Scientist: The target is a type II toxin-antitoxin system PemK/MazF family toxin.

Target sequence: MRHAGQIVLFRFPQTDRTQGKLRPALLLERLPGQFDDWLICMISSQLQQFVPGFDEIVQPNDDDFVQSGLKVASVIRIGRLAVMDGAVLLGATGEIDAERLRRIKTNLANWLTGSKQ

Starting nanobody, numbered sequentially: QVQLVETGGGLVQAGGSLRLSCAASGRAGPFLIMAWFRQAPGTEREFVALILRDGSTDYADSVKGRFVISRDNDKNMAYLQMNSLKSEDTAIYYCGASGNGIDADELGDLVLDYWGQGTQVTVSS

Folding the sequences together gives this model.
């Protein structure tokens, strides 16, 4: 069963009409309502994409690195949001710990509300 | 040392079925991803199917509804049941597997850590 904090795979649509490439995403929250829609954010191993004070990096020496299913240090791109139908989400590779998830949700909420942080 | 060995290939008439097996050795736990690729002469290796450690699957559009991937994590095996075979399915089929995790940059191209030697599947008309 899907839950927030999981890292899942999905096929991101391609503009060139080829079958989409597999990408990892962090499940942030199931949307309210009757549909199985999920707010997700993208994950990248291109660490130069990291936005200090906003994004999170999962590093090999972090307590939740092995359970995340990530192979290398990776950036959770909190601002690269999408809503995905649960039907196009594949299985989970792992999950982050609850403290990291809370920080991510807090950073996102502060950004959206204009809180000065 | 990790080794993947494919078996079950052969000659089959169009409309027929084959079941491929991939046995993994040299690793204590199940791979995060196991996958099948195929390559016909003069073409690039193409994705066929993958299966995650939790049993979730994904398929190339060309094989959806005809092929079923499965795995046995205790035996470190992957299987590909191929039904309703067409001449276009003729290829060498390769088993591939991830290591201990995924890299977002490599995942999009399904760059896997280990590959088998391949098994020939020939579908006659």

Colleague: All structures and binding effects here are computed predictions, which only experiments could confirm.

Scientist: What does A104P do in the binder's CDR3?

Colleague: It gives a better predicted binder and becomes the parent sequence. Ala104 rests against target Pro24 and Ser44, and proline keeps both while reaching Ile43 and Leu70. Next door, binder Asp105 gains hydrogen bonds to target Ser44 and Ser45, although binder Glu106 loses its salt bridge to target Lys71. The compact ring probably fills this partly nonpolar site better and may steady the loop.

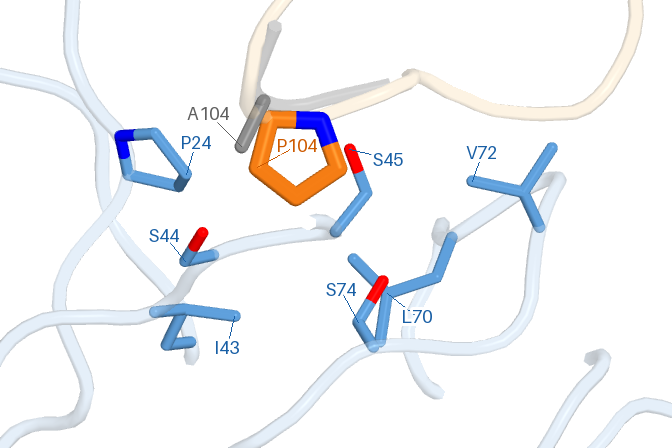
A104P is shown with the old side chain gray, the new one orange and target residues, including Pro24, Ile43 and Leu70, blue. The close-ups each come from a single predicted structure, whose polar contacts are dashed; the text follows the consensus of the predictions, so the two can differ.

Scientist: What about R53Y in CDR2 together with P104L?

Colleague: That variant ranks far lower. Leu104 retains only target Pro24 among proline's partners, and Tyr53 loses arginine's glancing contact with target Thr93. The binder also shifts on the target. Leucine may be the wrong shape for the site, but the two substitutions cannot be judged separately.

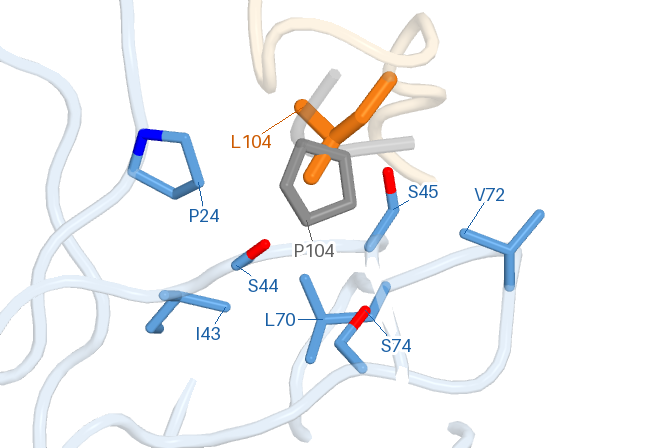
P104L is shown with target Pro24, Ile43, Ser44 and Leu70.

Scientist: How does D113I, further along CDR3, fare?

Colleague: Predicted binding is much weaker. Binder Asp113 forms a salt bridge with target Lys71, whereas isoleucine finds no lasting partner. The backbone hydrogen bond between binder Gly108 and target Leu22 also disappears, which suggests that the charge pair helps hold the wider loop in place.

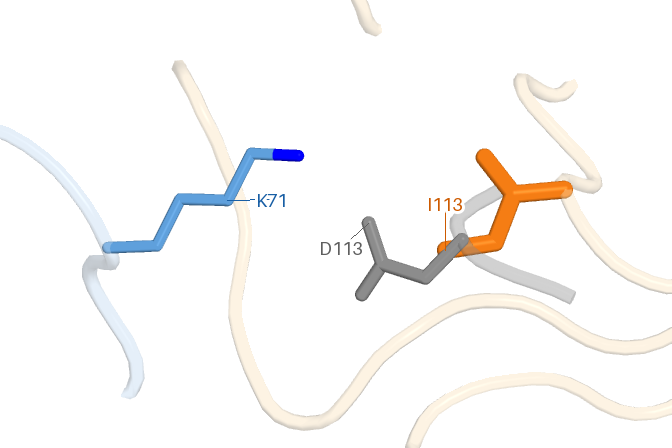
D113I is shown beside target Lys71.

Scientist: And if P104A is combined with G108L?

Colleague: The result is a poorer predicted binder. Ala104 gives up target Ile43 and Leu70, and binder Asp105 loses the hydrogen bonds that came with proline. Leu108 trades glycine's backbone pairing with target Leu22 for a hydrogen bond to Lys21 and packing against Lys21 and Arg23. Removing the proline could explain the decline by itself, so leucine's effect is uncertain.

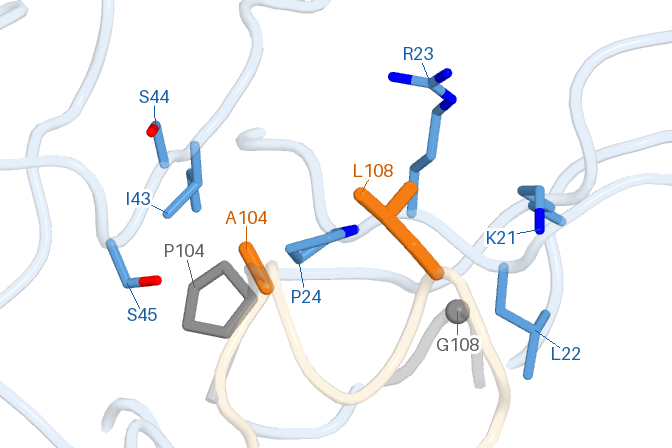
P104A and G108L are shown with target Lys21, Leu22, Arg23, Pro24 and Ile43.

Scientist: What happens with G101V and L107Y, both in CDR3?

Colleague: They rank far below the parent sequence. Gly101 only grazes the target, while Val101 meets its Leu70 and Thr93 and forms a backbone hydrogen bond with its Gly69. However, binder Ile102 loses its own bond to Gly69 and its contact with target Pro24. Leu107 lies against target Leu9 and Leu22, but tyrosine merely brushes Arg23. Losing that hydrophobic fit is a plausible cost, though valine may also disturb its neighbor.

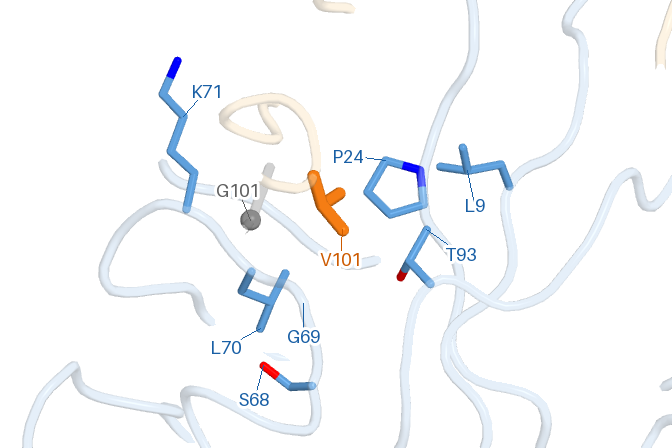
G101V is shown with target Gly69, Leu70, Lys71 and Thr93.

Scientist: What comes of pairing S98I with G101A?

Colleague: Predicted binding is stronger, and both join Pro104 in the parent sequence. Ala101 settles against target Gly69, Leu70 and Lys71, which glycine only skims, although binder Ile102 loses contact with Leu70. Position 98 has no consistent target contact as serine or isoleucine. The added methyl at 101 is the more visible explanation, but an indirect contribution from Ile98 remains possible.

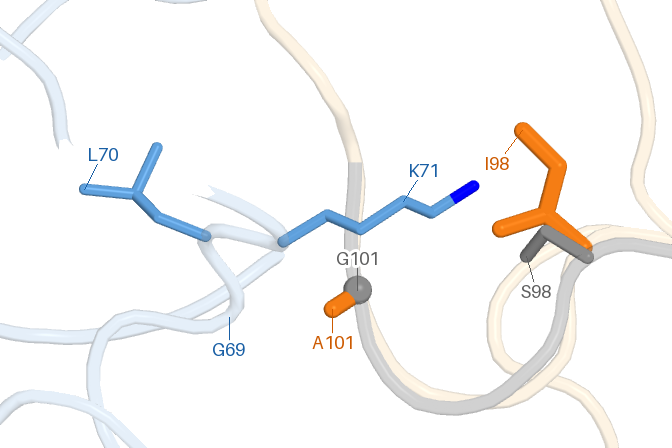
G101A and S98I are shown with target Gly69, Leu70 and Lys71.

Scientist: How does S56G in CDR2 compare?

Colleague: It ranks about the same, so the parent sequence keeps serine. Ser56 hydrogen-bonds to the backbone of target Gly91, while glycine just brushes Leu90. Binder Asp54 gains a bond to the backbone of target Ala92, which may help offset that loss and some lost hydrogen bonding in CDR3.

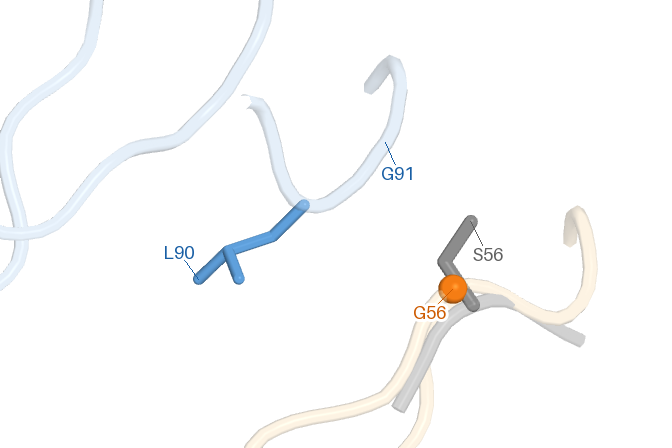
S56G is shown beside target Leu90 and Gly91.

Scientist: Suppose S56G comes with N100D.

Colleague: Predicted binding is essentially unchanged, and neither is kept. Binder Asp54 again gains a hydrogen bond as the one from Ser56 goes. Position 100 hardly reaches target Gly69 as either asparagine or aspartate, so the new charge has no evident partner.

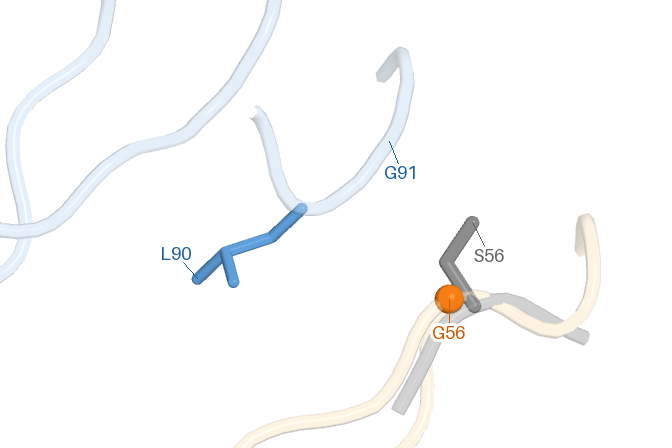
The S56G substitution of this pair is shown with target Leu90 and Gly91.

Scientist: And S56G with V111G?

Colleague: This variant is also about level with the parent sequence, which stays. CDR2 makes the same exchange of hydrogen bonds. Val111 has no stable target contact to lose, and Gly111 only grazes target Lys71. Binder Leu52 and Asp103 lose some packing without an evident net cost.

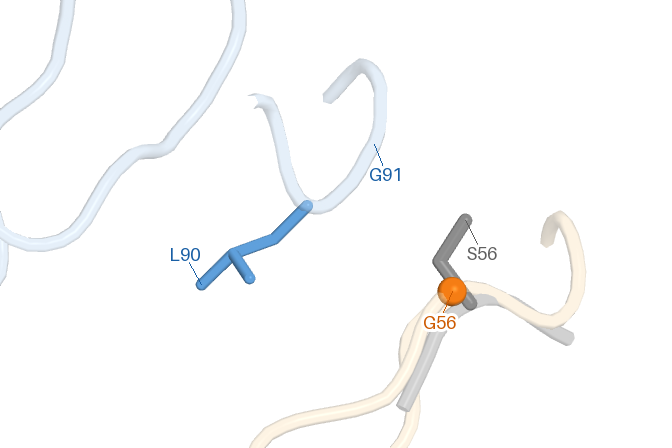
Target Leu90 and Gly91 are shown around S56G.

Scientist: What is the effect of D54M with L107F?

Colleague: The pair ranks lower. Asp54 lightly touches target Gly91 and Ala92, and methionine makes no persistent contact. Phe107 keeps leucine's partners, target Leu9 and Leu22, but binder Leu52 loses Leu9 and binder Gly108 loses its backbone bond to Leu22. The larger ring may crowd this hydrophobic patch, though Met54 could share the responsibility.

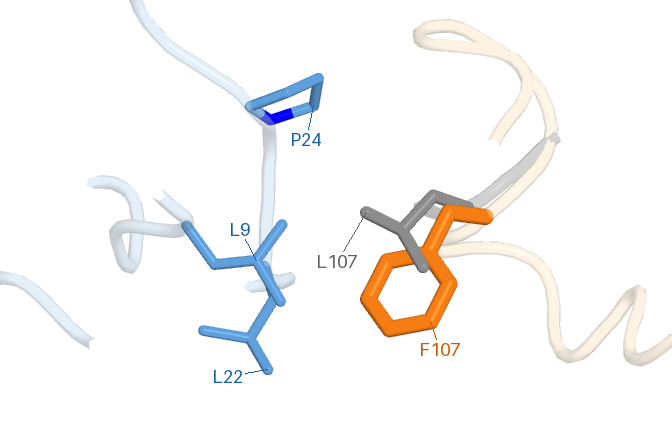
L107F is shown with target Leu9, Leu22 and Pro24.

Scientist: What does P30S do in CDR1?

Colleague: It makes a comparable predicted binder and is not carried forward. Neither proline nor serine engages the target consistently, and the other contacts hold, as expected for a position outside the interface.

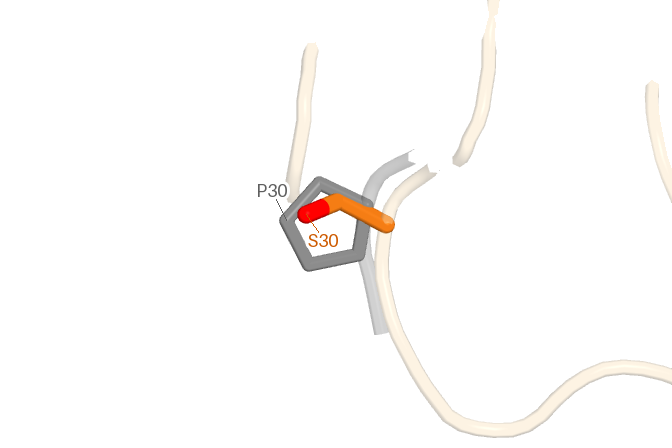
P30S is shown with no target residue close enough to draw.

Scientist: How about D58P in CDR2 with G108W?

Colleague: Predicted binding is far weaker. Pro58 still touches target Leu90 but cannot make aspartate's salt bridge to Arg11. Trp108 lies against target Phe12, Lys21 and Arg23, yet glycine's backbone pairing with Leu22 is gone. Binder Tyr59 also loses its backbone bond to target Gln19. The added packing apparently cannot repay these polar losses, though each substitution's share is unknown.

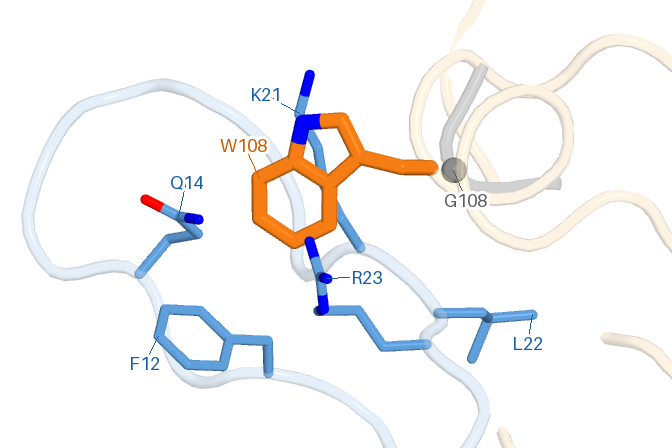
G108W is shown with target Phe12, Lys21, Leu22 and Arg23.

Scientist: Where does P104W with D105Q land?

Colleague: It is a much poorer predicted binder. Trp104 keeps target Pro24 and Leu70, reaches Leu9 and Arg23, and bonds through its backbone to Ser45, but leaves Ile43 and Ser44. Asp105 hydrogen-bonds to target Ser44, Ser45 and the backbone of Gln46, whereas Gln105 only skims Ser45. A short carboxylate probably suits that cluster of hydroxyl and backbone groups, although tryptophan's bulk could also be what pulls position 105 away.

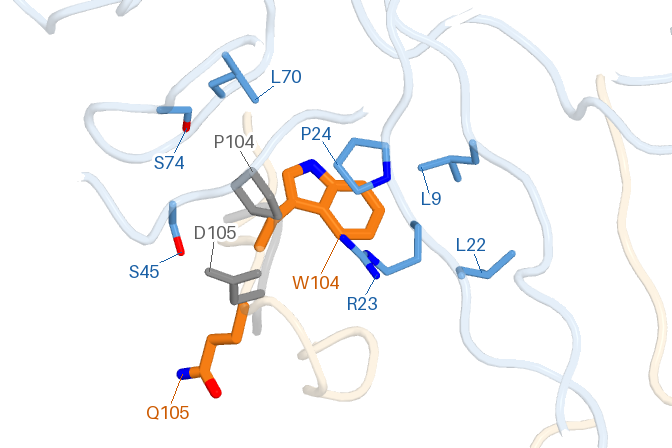
P104W and D105Q are shown with target Leu9, Arg23, Pro24, Ser45 and Leu70.

Scientist: What does N100D do alone?

Colleague: The ranking hardly moves, and Asn100 stays. Either residue makes only marginal contact with target Gly69. Binder Asp61 gains a backbone hydrogen bond to target Gln19, with no apparent benefit.

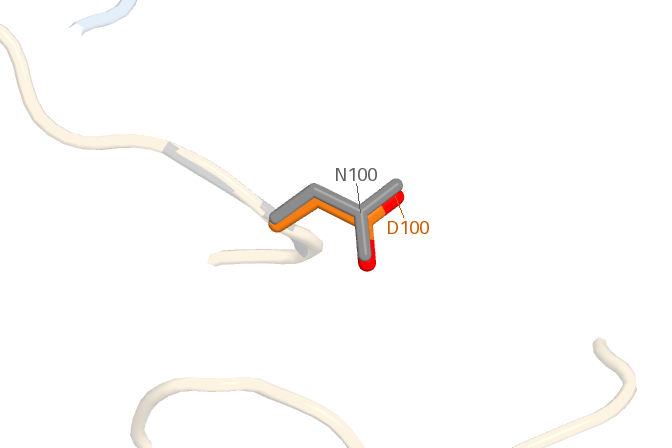
N100D is shown without target residues, as none is near enough to draw.

Scientist: And A28S in CDR1?

Colleague: Predicted binding stays about the same, so the parent sequence is retained. Neither alanine nor serine has a regular target partner, which presumably leaves the added hydroxyl nothing to contribute.

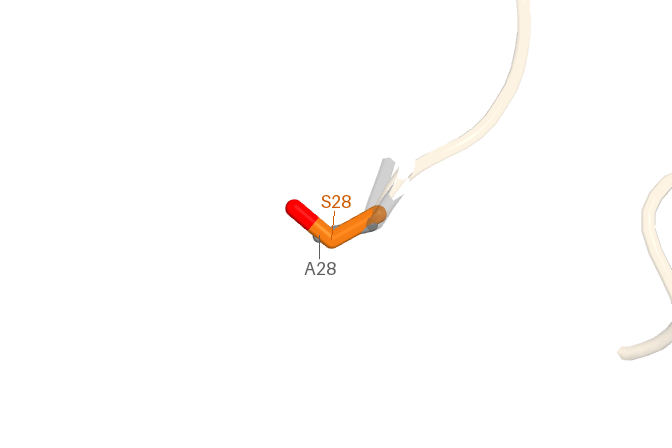
A28S is shown with no target residue in drawing range.

Scientist: What follows from A101G together with P104A?

Colleague: That variant ranks lower. Gly101 falls back to faint contact with target Gly69, Leu70 and Lys71, and Ala104 loses target Ile43, Ser45 and Leu70. The salt bridge from binder Glu106 to target Lys71 returns but evidently does not compensate. Ile98 is still present, so it cannot sustain the parent sequence's rank alone.

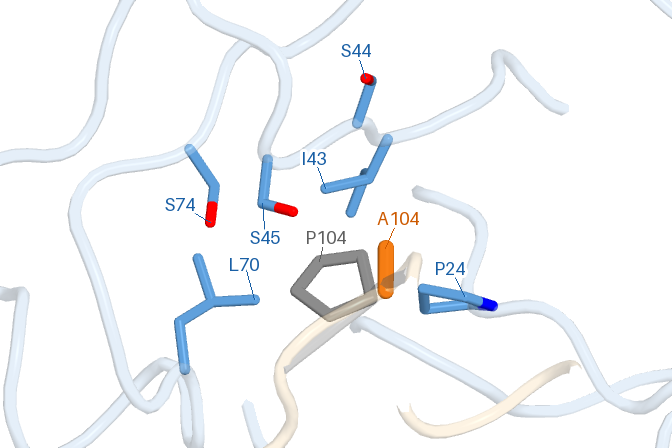
P104A is shown with target Pro24, Ile43, Ser44, Ser45 and Leu70.

Scientist: How does D103L in CDR3 turn out?

Colleague: It is an about equally good predicted binder and is not adopted. Leucine keeps aspartate's packing against target Lys71 and Val72 but loses the hydrogen bond to Ser45. The backbone of binder Pro104 now bonds to that serine, and binder Glu106 to target Ser44, which may balance the losses here and elsewhere.

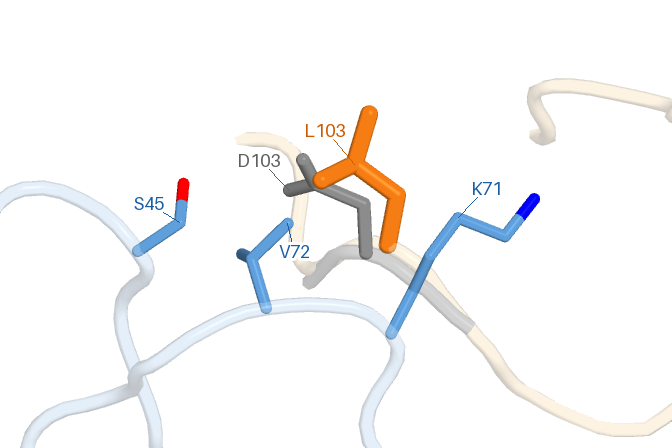
D103L is shown with target Ser45, Lys71 and Val72.

Scientist: Which design is best overall?

Colleague: The one carrying S98I, G101A and A104P. It ranks far higher than the starting nanobody, and its interface is predicted with confidence.

Its sequence is: QVQLVETGGGLVQAGGSLRLSCAASGRAGPFLIMAWFRQAPGTEREFVALILRDGSTDYADSVKGRFVISRDNDKNMAYLQMNSLKSEDTAIYYCGAIGNAIDPDELGDLVLDYWGQGTQVTVSS

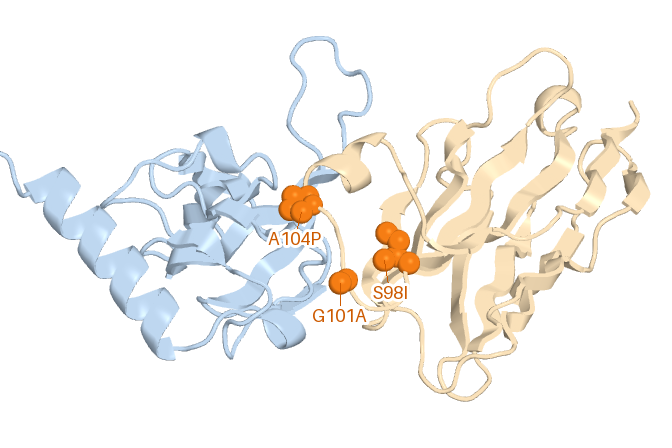
The final complex is shown with the target pale blue, the binder pale orange and the side chains from S98I, G101A and A104P as orange spheres.

Scientist: So what does this target want from a binder?

Colleague: The predictions favor a closely fitting CDR3 with compact side chains at its center. The clearest case is binder Pro104, against target Pro24, Ile43 and Leu70. Alanine appears to suit position 101, though its gain comes together with Ile98. Binder Ile102 and Gly108 pair with the target's backbone, while Leu107 and, from CDR2, Leu52 cover the hydrophobic surface around target Leu9.

Around that core, they favor acidic side chains with definite partners. Binder Asp113 pairs with target Lys71, Asp58 with target Arg11 and Asp109 with target Lys21, while Asp105 bonds to target Ser44 and Ser45. Of these, only Asp113 has its importance shown by a single substitution. Binder positions 28, 30, 56, 100, 103 and 111 tolerate the substitutions tried, without gain.

The predictions argue against removing those paired charges, and against leucine or tryptophan at 104, aromatic rings at 107 and bulk at 108, although the evidence on size comes from paired substitutions. A larger side chain can reach new target residues while the design loses backbone pairing and ends up a poorer predicted binder.